# Mutating an antibody Fv against biotin carboxylase

Target, biotin carboxylase: MAEDVRAEMVSTVFQVVVSAGDEVKQGDTLVILESMKMEIPVIAEEPGRVTSIDVKVGDVIQQGDLIAVIS

Starting Fv, heavy chain (HC) and light chain (LC), each numbered sequentially: VH: QVQLVQSGAEVKKPGASVKVSCKASGYIFENSLIHWVRQAPGQRLEWMGWISIDNGVTRYSQKFQDRVTITRDTSTTTAYMELSSLRSEDTAVYYCALNVKLGMQLWIGIWGQGTMVTVSS VL: DIVMTQSPDSLAVSLGERATINCKSSQSLLQPNIGKNSLAWYQQKPGQPPNLLIYWASNRASGVPDRFSGSGSGTDFTLTISSLQAEDVAVYYCHQLRFSSYTFGGGTKVEIK

A model of the two together, with the target as the first chain:
Amino acid sequence: MAEDVRAEMVSTVFQVVVSAGDEVKQGDTLVILESMKMEIPVIAEEPGRVTSIDVKVGDVIQQGDLIAVIS
Amino acid sequence: QVQLVQSGAEVKKPGASVKVSCKASGYIFENSLIHWVRQAPGQRLEWMGWISIDNGVTRYSQKFQDRVTITRDTSTTTAYMELSSLRSEDTAVYYCALNVKLGMQLWIGIWGQGTMVTVSS
Amino acid sequence: DIVMTQSPDSLAVSLGERATINCKSSQSLLQPNIGKNSLAWYQQKPGQPPNLLIYWASNRASGVPDRFSGSGSGTDFTLTISSLQAEDVAVYYCHQLRFSSYTFGGGTKVEIK
Repeated sequence: MAEDVRAEMVSTVFQVVVSAGDEVKQGDTLVILESMKMEIPVIAEEPGRVTSIDVKVGDVIQQGDLIAVIS
Repeated sequence: QVQLVQSGAEVKKPGASVKVSCKASGYIFENSLIHWVRQAPGQRLEWMGWISIDNGVTRYSQKFQDRVTITRDTSTTTAYMELSSLRSEDTAVYYCALNVKLGMQLWIGIWGQGTMVTVSS
Repeated sequence: DIVMTQSPDSLAVSLGERATINCKSSQSLLQPNIGKNSLAWYQQKPGQPPNLLIYWASNRASGVPDRFSGSGSGTDFTLTISSLQAEDVAVYYCHQLRFSSYTFGGGTKVEIK
């Protein structure tokens, strides 16, 4: 079953840690966002394979925007 | 195996600019950042900024943002750091560095050999 | 901005003895959603670039001998060298990665007594 990983707040994509095709475990960091000068890791909630990364370093994203898909 | 090779030592006068190059060879993962960090003699490491090799997006330390410019050349996989309006306190070794992925997080882990920049009248 | 403070500034330790280096941050380095601290330790030998020793406050990087250990959480962190070797003479830095204006500690010089 696919997990859609979405932004929880307005933020800037600071780093992209994984690539499409990577295997991840629960709690693995997918991307790092920046909000209010703090780095905020976005983690996988379930184990799986990263099927897409939908953001790039520097993107400004809104709450609800798709970051990654894990299946 | 990734290596970072920097340009040679430089001697500059106050008020001049310096541009240091950092050539990456080997495999670089997608969305890699090249950081610039300097170290004056006997002083701590100071982060200056980073550039994304892939798309050229930069971030600068507030201390240096008015004087530093970081650029890259994708065809040669080379980053550049230019520091303008040099002062004697800018005498330092300037390092470029790449992130490594450890424990599913990015850490500054691969360092160039350093470039000594001496600013003297 | 975040301040990283190391102590002591220098220490001299006999071969085979324990060296202890402290690092204090002005703000917590704990990532709440991960439960891990965004704190790294670096070793810099004379004339060389820094070398990553410890990530996530306590995890040894590849190839780092097990005499190096990191501990602590929140604002207080410790690097321990359990049995100092001659090749461990270096300056050691802590480095925080929770805040986007990255900062290093002032360094601790370790020497052979």

All structures and binding effects here come from computation rather than measurement.

## LC R98S

What happens when a long, charged side chain in CDR-L3 becomes serine? The candidate scores level with the starting design, which remains the reference. R98 bonds backbone to backbone with target E39. S98 hardly reaches that residue, but LC F99 forms a backbone hydrogen bond to it, perhaps offsetting this and lost packing on target F14, M38 and P41.

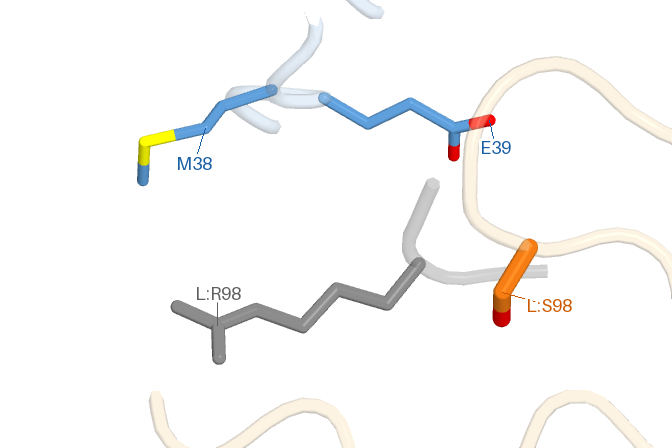
LC R98S near target M38 and E39, with the old side chain gray, the new one orange and target residues blue. Each close-up shows one of several predicted models, with close polar atoms joined by dashes; only those that persist from model to model count as bonds in the text.

## HC W50I

How does isoleucine compare with tryptophan in CDR-H2? Predicted affinity hardly moves, and the reference stands. W50 lies against target F14 and V57, while I50 reaches only F14, so the V57 contact appears dispensable.

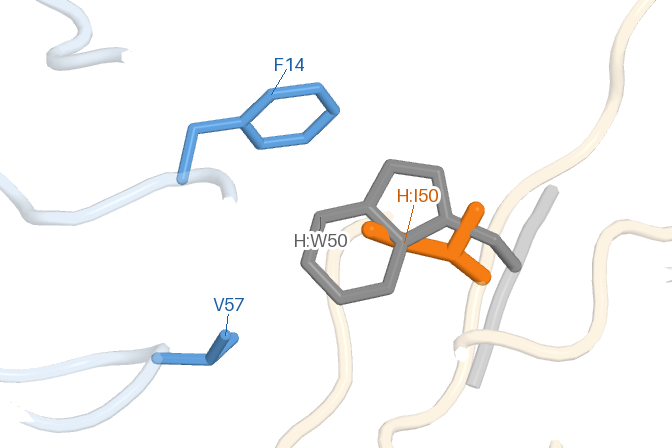
HC W50I beside target F14 and V57.

## HC Q105R

What does a positive charge do here in CDR-H3? This candidate is predicted to bind better and becomes the reference. Arginine keeps glutamine's packing on target I32 and adds a salt bridge to target E39, although HC L33 loses touch with target Q15. The likely advantage is a side chain that offers both a nonpolar stem and a charged tip.

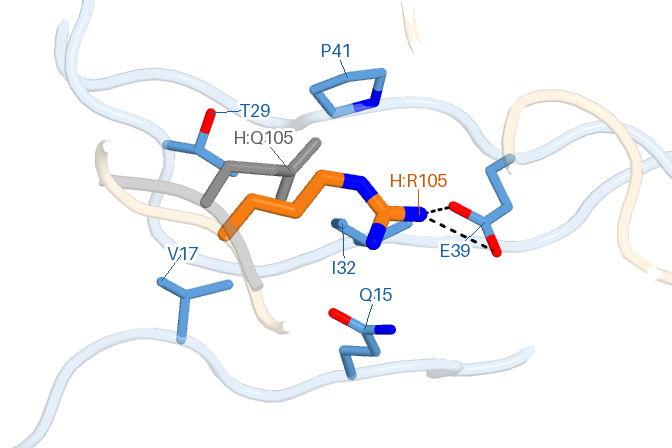
HC Q105R with target residues including I32 and E39.

## LC I34L

Does the position of a branch matter in CDR-L1? The candidate scores about the same as the reference and is not kept. Both isomers rest on target P41, whose nonpolar ring seems to accept either shape.

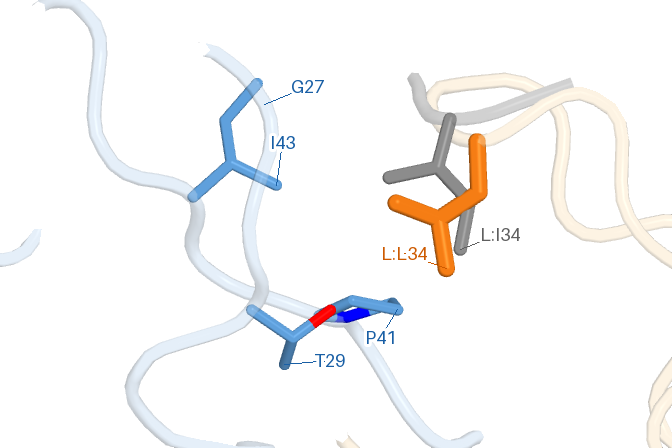
LC I34L with target P41 and I43 among the residues shown.

## HC S52K

What follows when a CDR-H2 serine becomes lysine? Predicted affinity decreases sharply, so serine stays. Both residues touch target V57, but with lysine, HC N55 loses its hydrogen bond to that residue's backbone. LC S100 also loses packing on target E34 and a hydrogen bond to the backbone of target K37. The longer side chain probably pushes its neighbors out of position.

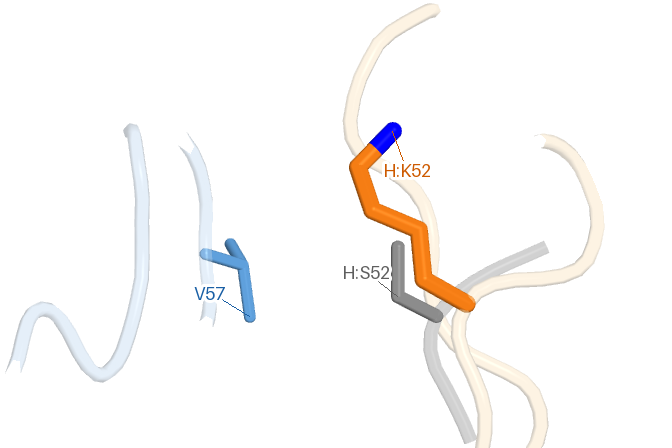
HC S52K next to target V57.

## HC M104V

How does valine fare in place of a flexible methionine in CDR-H3? It is computed to be unfavorable and is dropped. Valine still meets target D28 and adds a backbone hydrogen bond to target T29. HC F29 and L33 gain packing on target V17 and Q15, respectively, while LC I34 leaves target P41. The contacts do not clearly explain the decline, a reminder that new ones need not help.

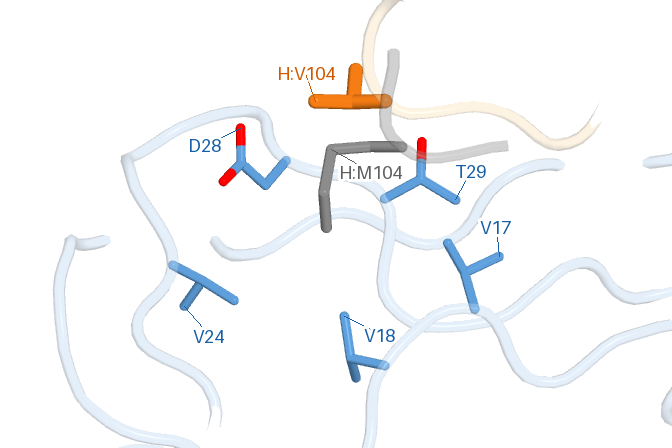
HC M104V with target residues including D28 and T29.

## LC Y102L

What if a CDR-L3 tyrosine becomes leucine? The candidate is inferior by the score, and tyrosine remains. Y102 lies against target F14 and E39 and hydrogen-bonds to E39, whereas leucine only grazes E39. HC R59 and LC S100 also lose their hold on F14, suggesting that tyrosine helps organize this patch.

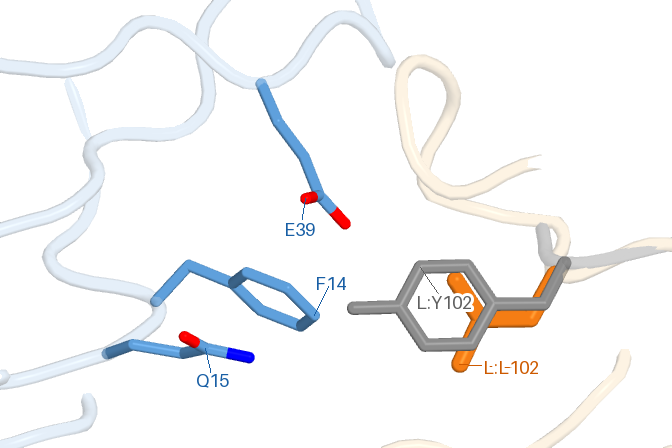
LC Y102L near target F14, Q15 and E39.

## HC N31L

What comes of exchanging a CDR-H1 amide for a hydrocarbon? The candidate is predicted to bind worse and is set aside. Leucine touches target V16 just as asparagine does, and LC S100 loses a hydrogen bond to the backbone of target K37. The local contacts offer no clear cause.

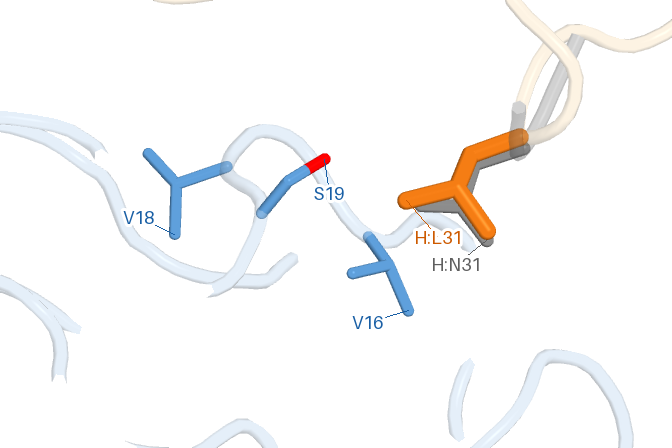
HC N31L near target V16, V18 and S19.

## HC W50F

How does phenylalanine do at this CDR-H2 position? It scores above the reference and is carried forward with HC Q105R. Like isoleucine earlier, it keeps target F14 and gives up target V57. HC L33 regains target Q15, while HC K101 loses packing on target V17. Since isoleucine only matched tryptophan, a compact aromatic ring may be the best fit against F14.

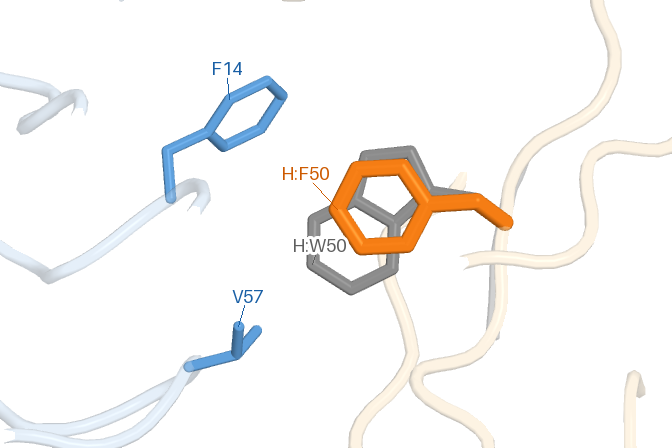
HC W50F beside target F14 and V57.

## HC R59F

What happens when a CDR-H2 arginine becomes aromatic? Predicted affinity increases greatly, and the mutation joins the reference. R59 touches target F14 and forms a salt bridge with target E34. F59 gives up the bridge but spreads across target T12, F14 and G58, and HC K101 recovers its packing on target V17.

Glycine has no side chain, so a flat ring can settle close to it. That broader packing plausibly outweighs a salt bridge, whose charges must pay to shed water.

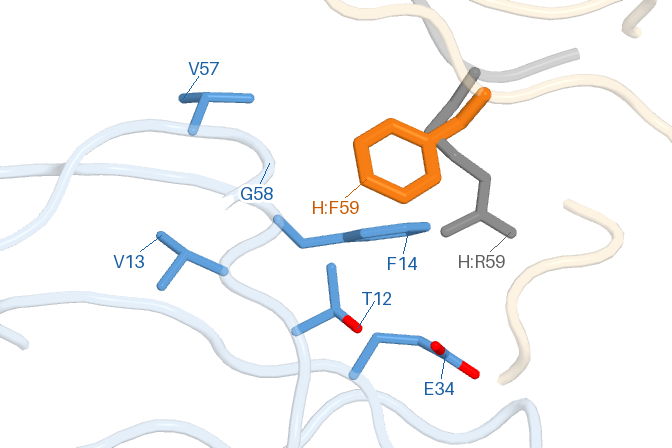
HC R59F with target residues including T12, F14, E34 and G58.

## HC N31S

How does a smaller polar residue behave at this CDR-H1 site? The candidate scores below the reference, so asparagine stays. Serine still touches target V16, but neighboring HC E30 loses its hydrogen bond to target S19. With leucine also unfavorable, asparagine may supply a combination of size and polarity that this loop needs.

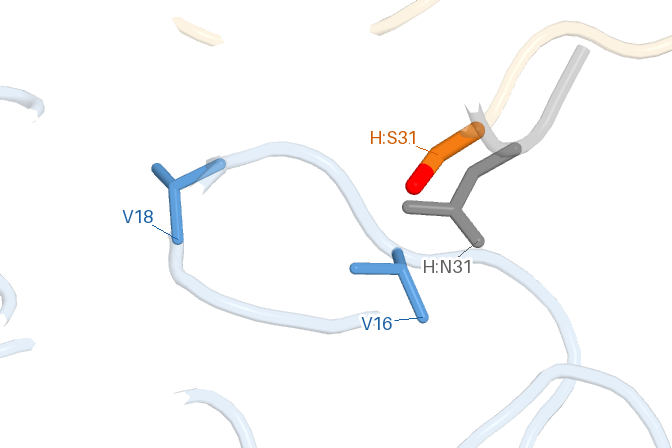
HC N31S near target V16 and V18.

## LC R98M

What if this CDR-L3 side chain stays long but loses its charge? The mutation is computed to be roughly neutral and is not adopted. The backbone hydrogen bond with target E39 survives, though HC L106 loses packing on target Q15, and LC S100 on target K37. Taken with the serine result, this suggests that arginine's side chain contributes little.

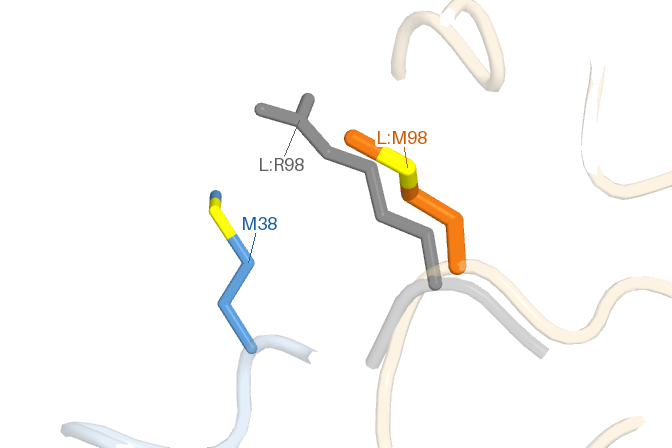
LC R98M next to target M38.

## LC Y102T

What does threonine, another hydroxyl-bearing residue, do in this CDR-L3 tyrosine's place? Predicted affinity decreases, leaving the reference unchanged. The packing on target F14 and E39 and the hydrogen bond to E39 disappear, and T102 makes no lasting target contact. Together with leucine, it suggests that this site needs the ring both to pack and to carry the hydroxyl far enough.

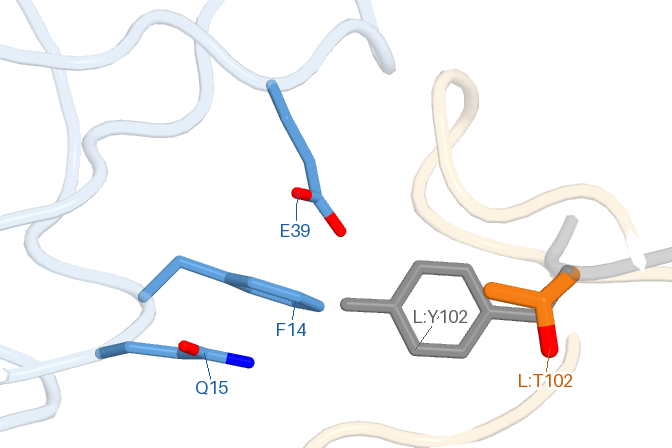
LC Y102T near target F14, Q15 and E39.

## HC L106D

What is the effect of an acid at this CDR-H3 position? The candidate is predicted to bind far worse and is discarded. Aspartate still lies against target Q15 but lacks leucine's backbone hydrogen bond to it. New hydrogen bonds, from HC K101 to target V16 and from HC M104 to target T29, do not compensate. Holding a negative charge against an acid-rich target is probably costly.

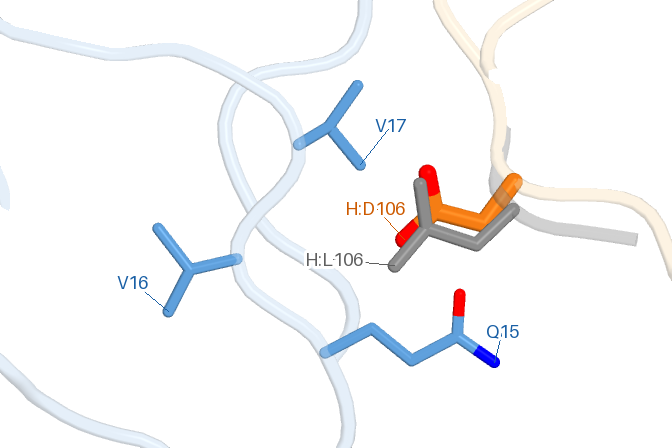
HC L106D beside target Q15, V16 and V17.

## HC R105E

What does reversing this CDR-H3 charge do? The candidate is inferior by the score, and arginine is retained. Glutamate hydrogen-bonds to target T29 but loses both the packing on target I32 and the salt bridge to target E39, which it would be expected to repel. This supports the earlier reading of arginine's role.

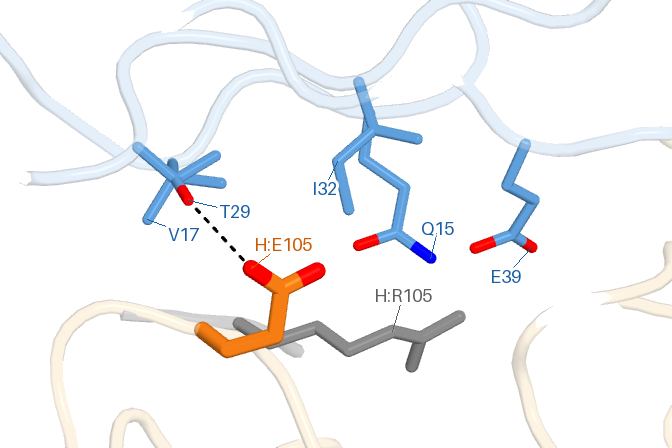
HC R105E with target residues including T29, I32 and E39.

## HC L106N

How does aspartate's uncharged counterpart compare with leucine here in CDR-H3? It scores about even with the reference, which keeps leucine. N106 hydrogen-bonds to target Q15 in place of leucine's packing and backbone bond, and HC F50 picks up packing on Q15. Because asparagine and aspartate are so alike in shape, charge is the likely reason for aspartate's penalty.

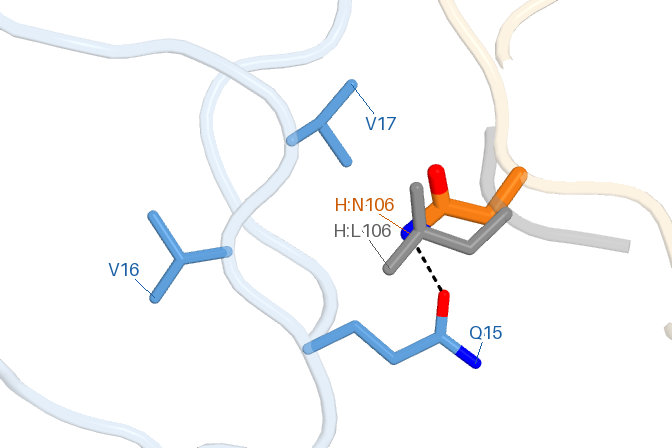
HC L106N beside target Q15, V16 and V17.

## HC F50L

What changes when this CDR-H2 phenylalanine becomes leucine? The mutation is computed to be unfavorable, and phenylalanine stays. Leucine still touches target F14, but LC S100 no longer does. Across the residues tried here, being hydrophobic seems insufficient, and the size and flatness of a phenyl ring appear to matter.

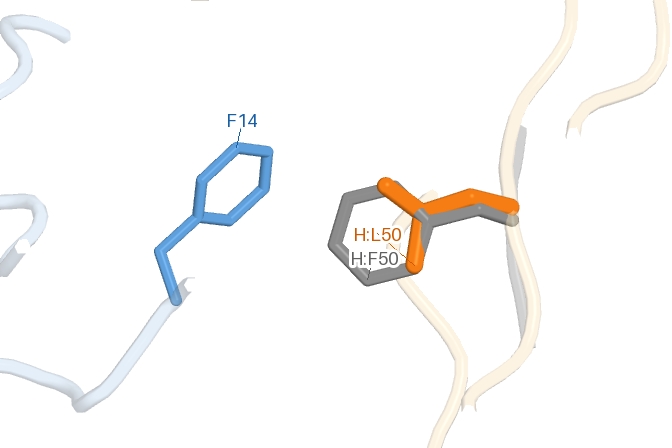
HC F50L next to target F14.

## HC W50F+R59F+Q105R

The best design carries these three mutations. It is predicted to bind far better than the starting Fv, and its modelled interface is confident.

Final sequence: VH: QVQLVQSGAEVKKPGASVKVSCKASGYIFENSLIHWVRQAPGQRLEWMGFISIDNGVTFYSQKFQDRVTITRDTSTTTAYMELSSLRSEDTAVYYCALNVKLGMRLWIGIWGQGTMVTVSS VL: DIVMTQSPDSLAVSLGERATINCKSSQSLLQPNIGKNSLAWYQQKPGQPPNLLIYWASNRASGVPDRFSGSGSGTDFTLTISSLQAEDVAVYYCHQLRFSSYTFGGGTKVEIK

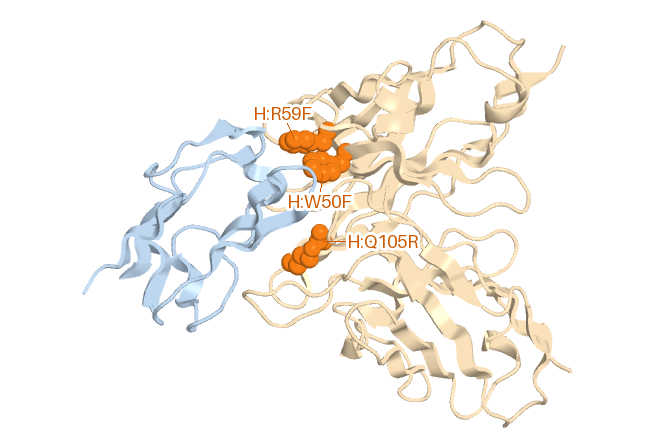
The whole final complex, with the target pale blue, the binder pale orange and side chains that differ from the start as orange spheres.

## What the predictions favor against this target

The predictions favor aromatic rings around target F14: phenylalanine at HC 50, phenylalanine at HC 59, which also covers target T12 and G58, and tyrosine at LC 102, which also hydrogen-bonds to target E39. At HC 105 they favor a long, positive side chain that lies on target I32 and pairs with E39.

Around these, they favor keeping a small serine at HC 52 against target V57, asparagine at HC 31 against target V16, and methionine at HC 104 against target D28. HC 106, facing target Q15, accepts uncharged leucine or asparagine. LC 98 tolerates serine or methionine, and LC 34 takes either isoleucine or leucine.

The changes to avoid, by these predictions, are acids at HC 105 or 106, a long lysine at HC 52, and loss of the ring at HC 50 or LC 102.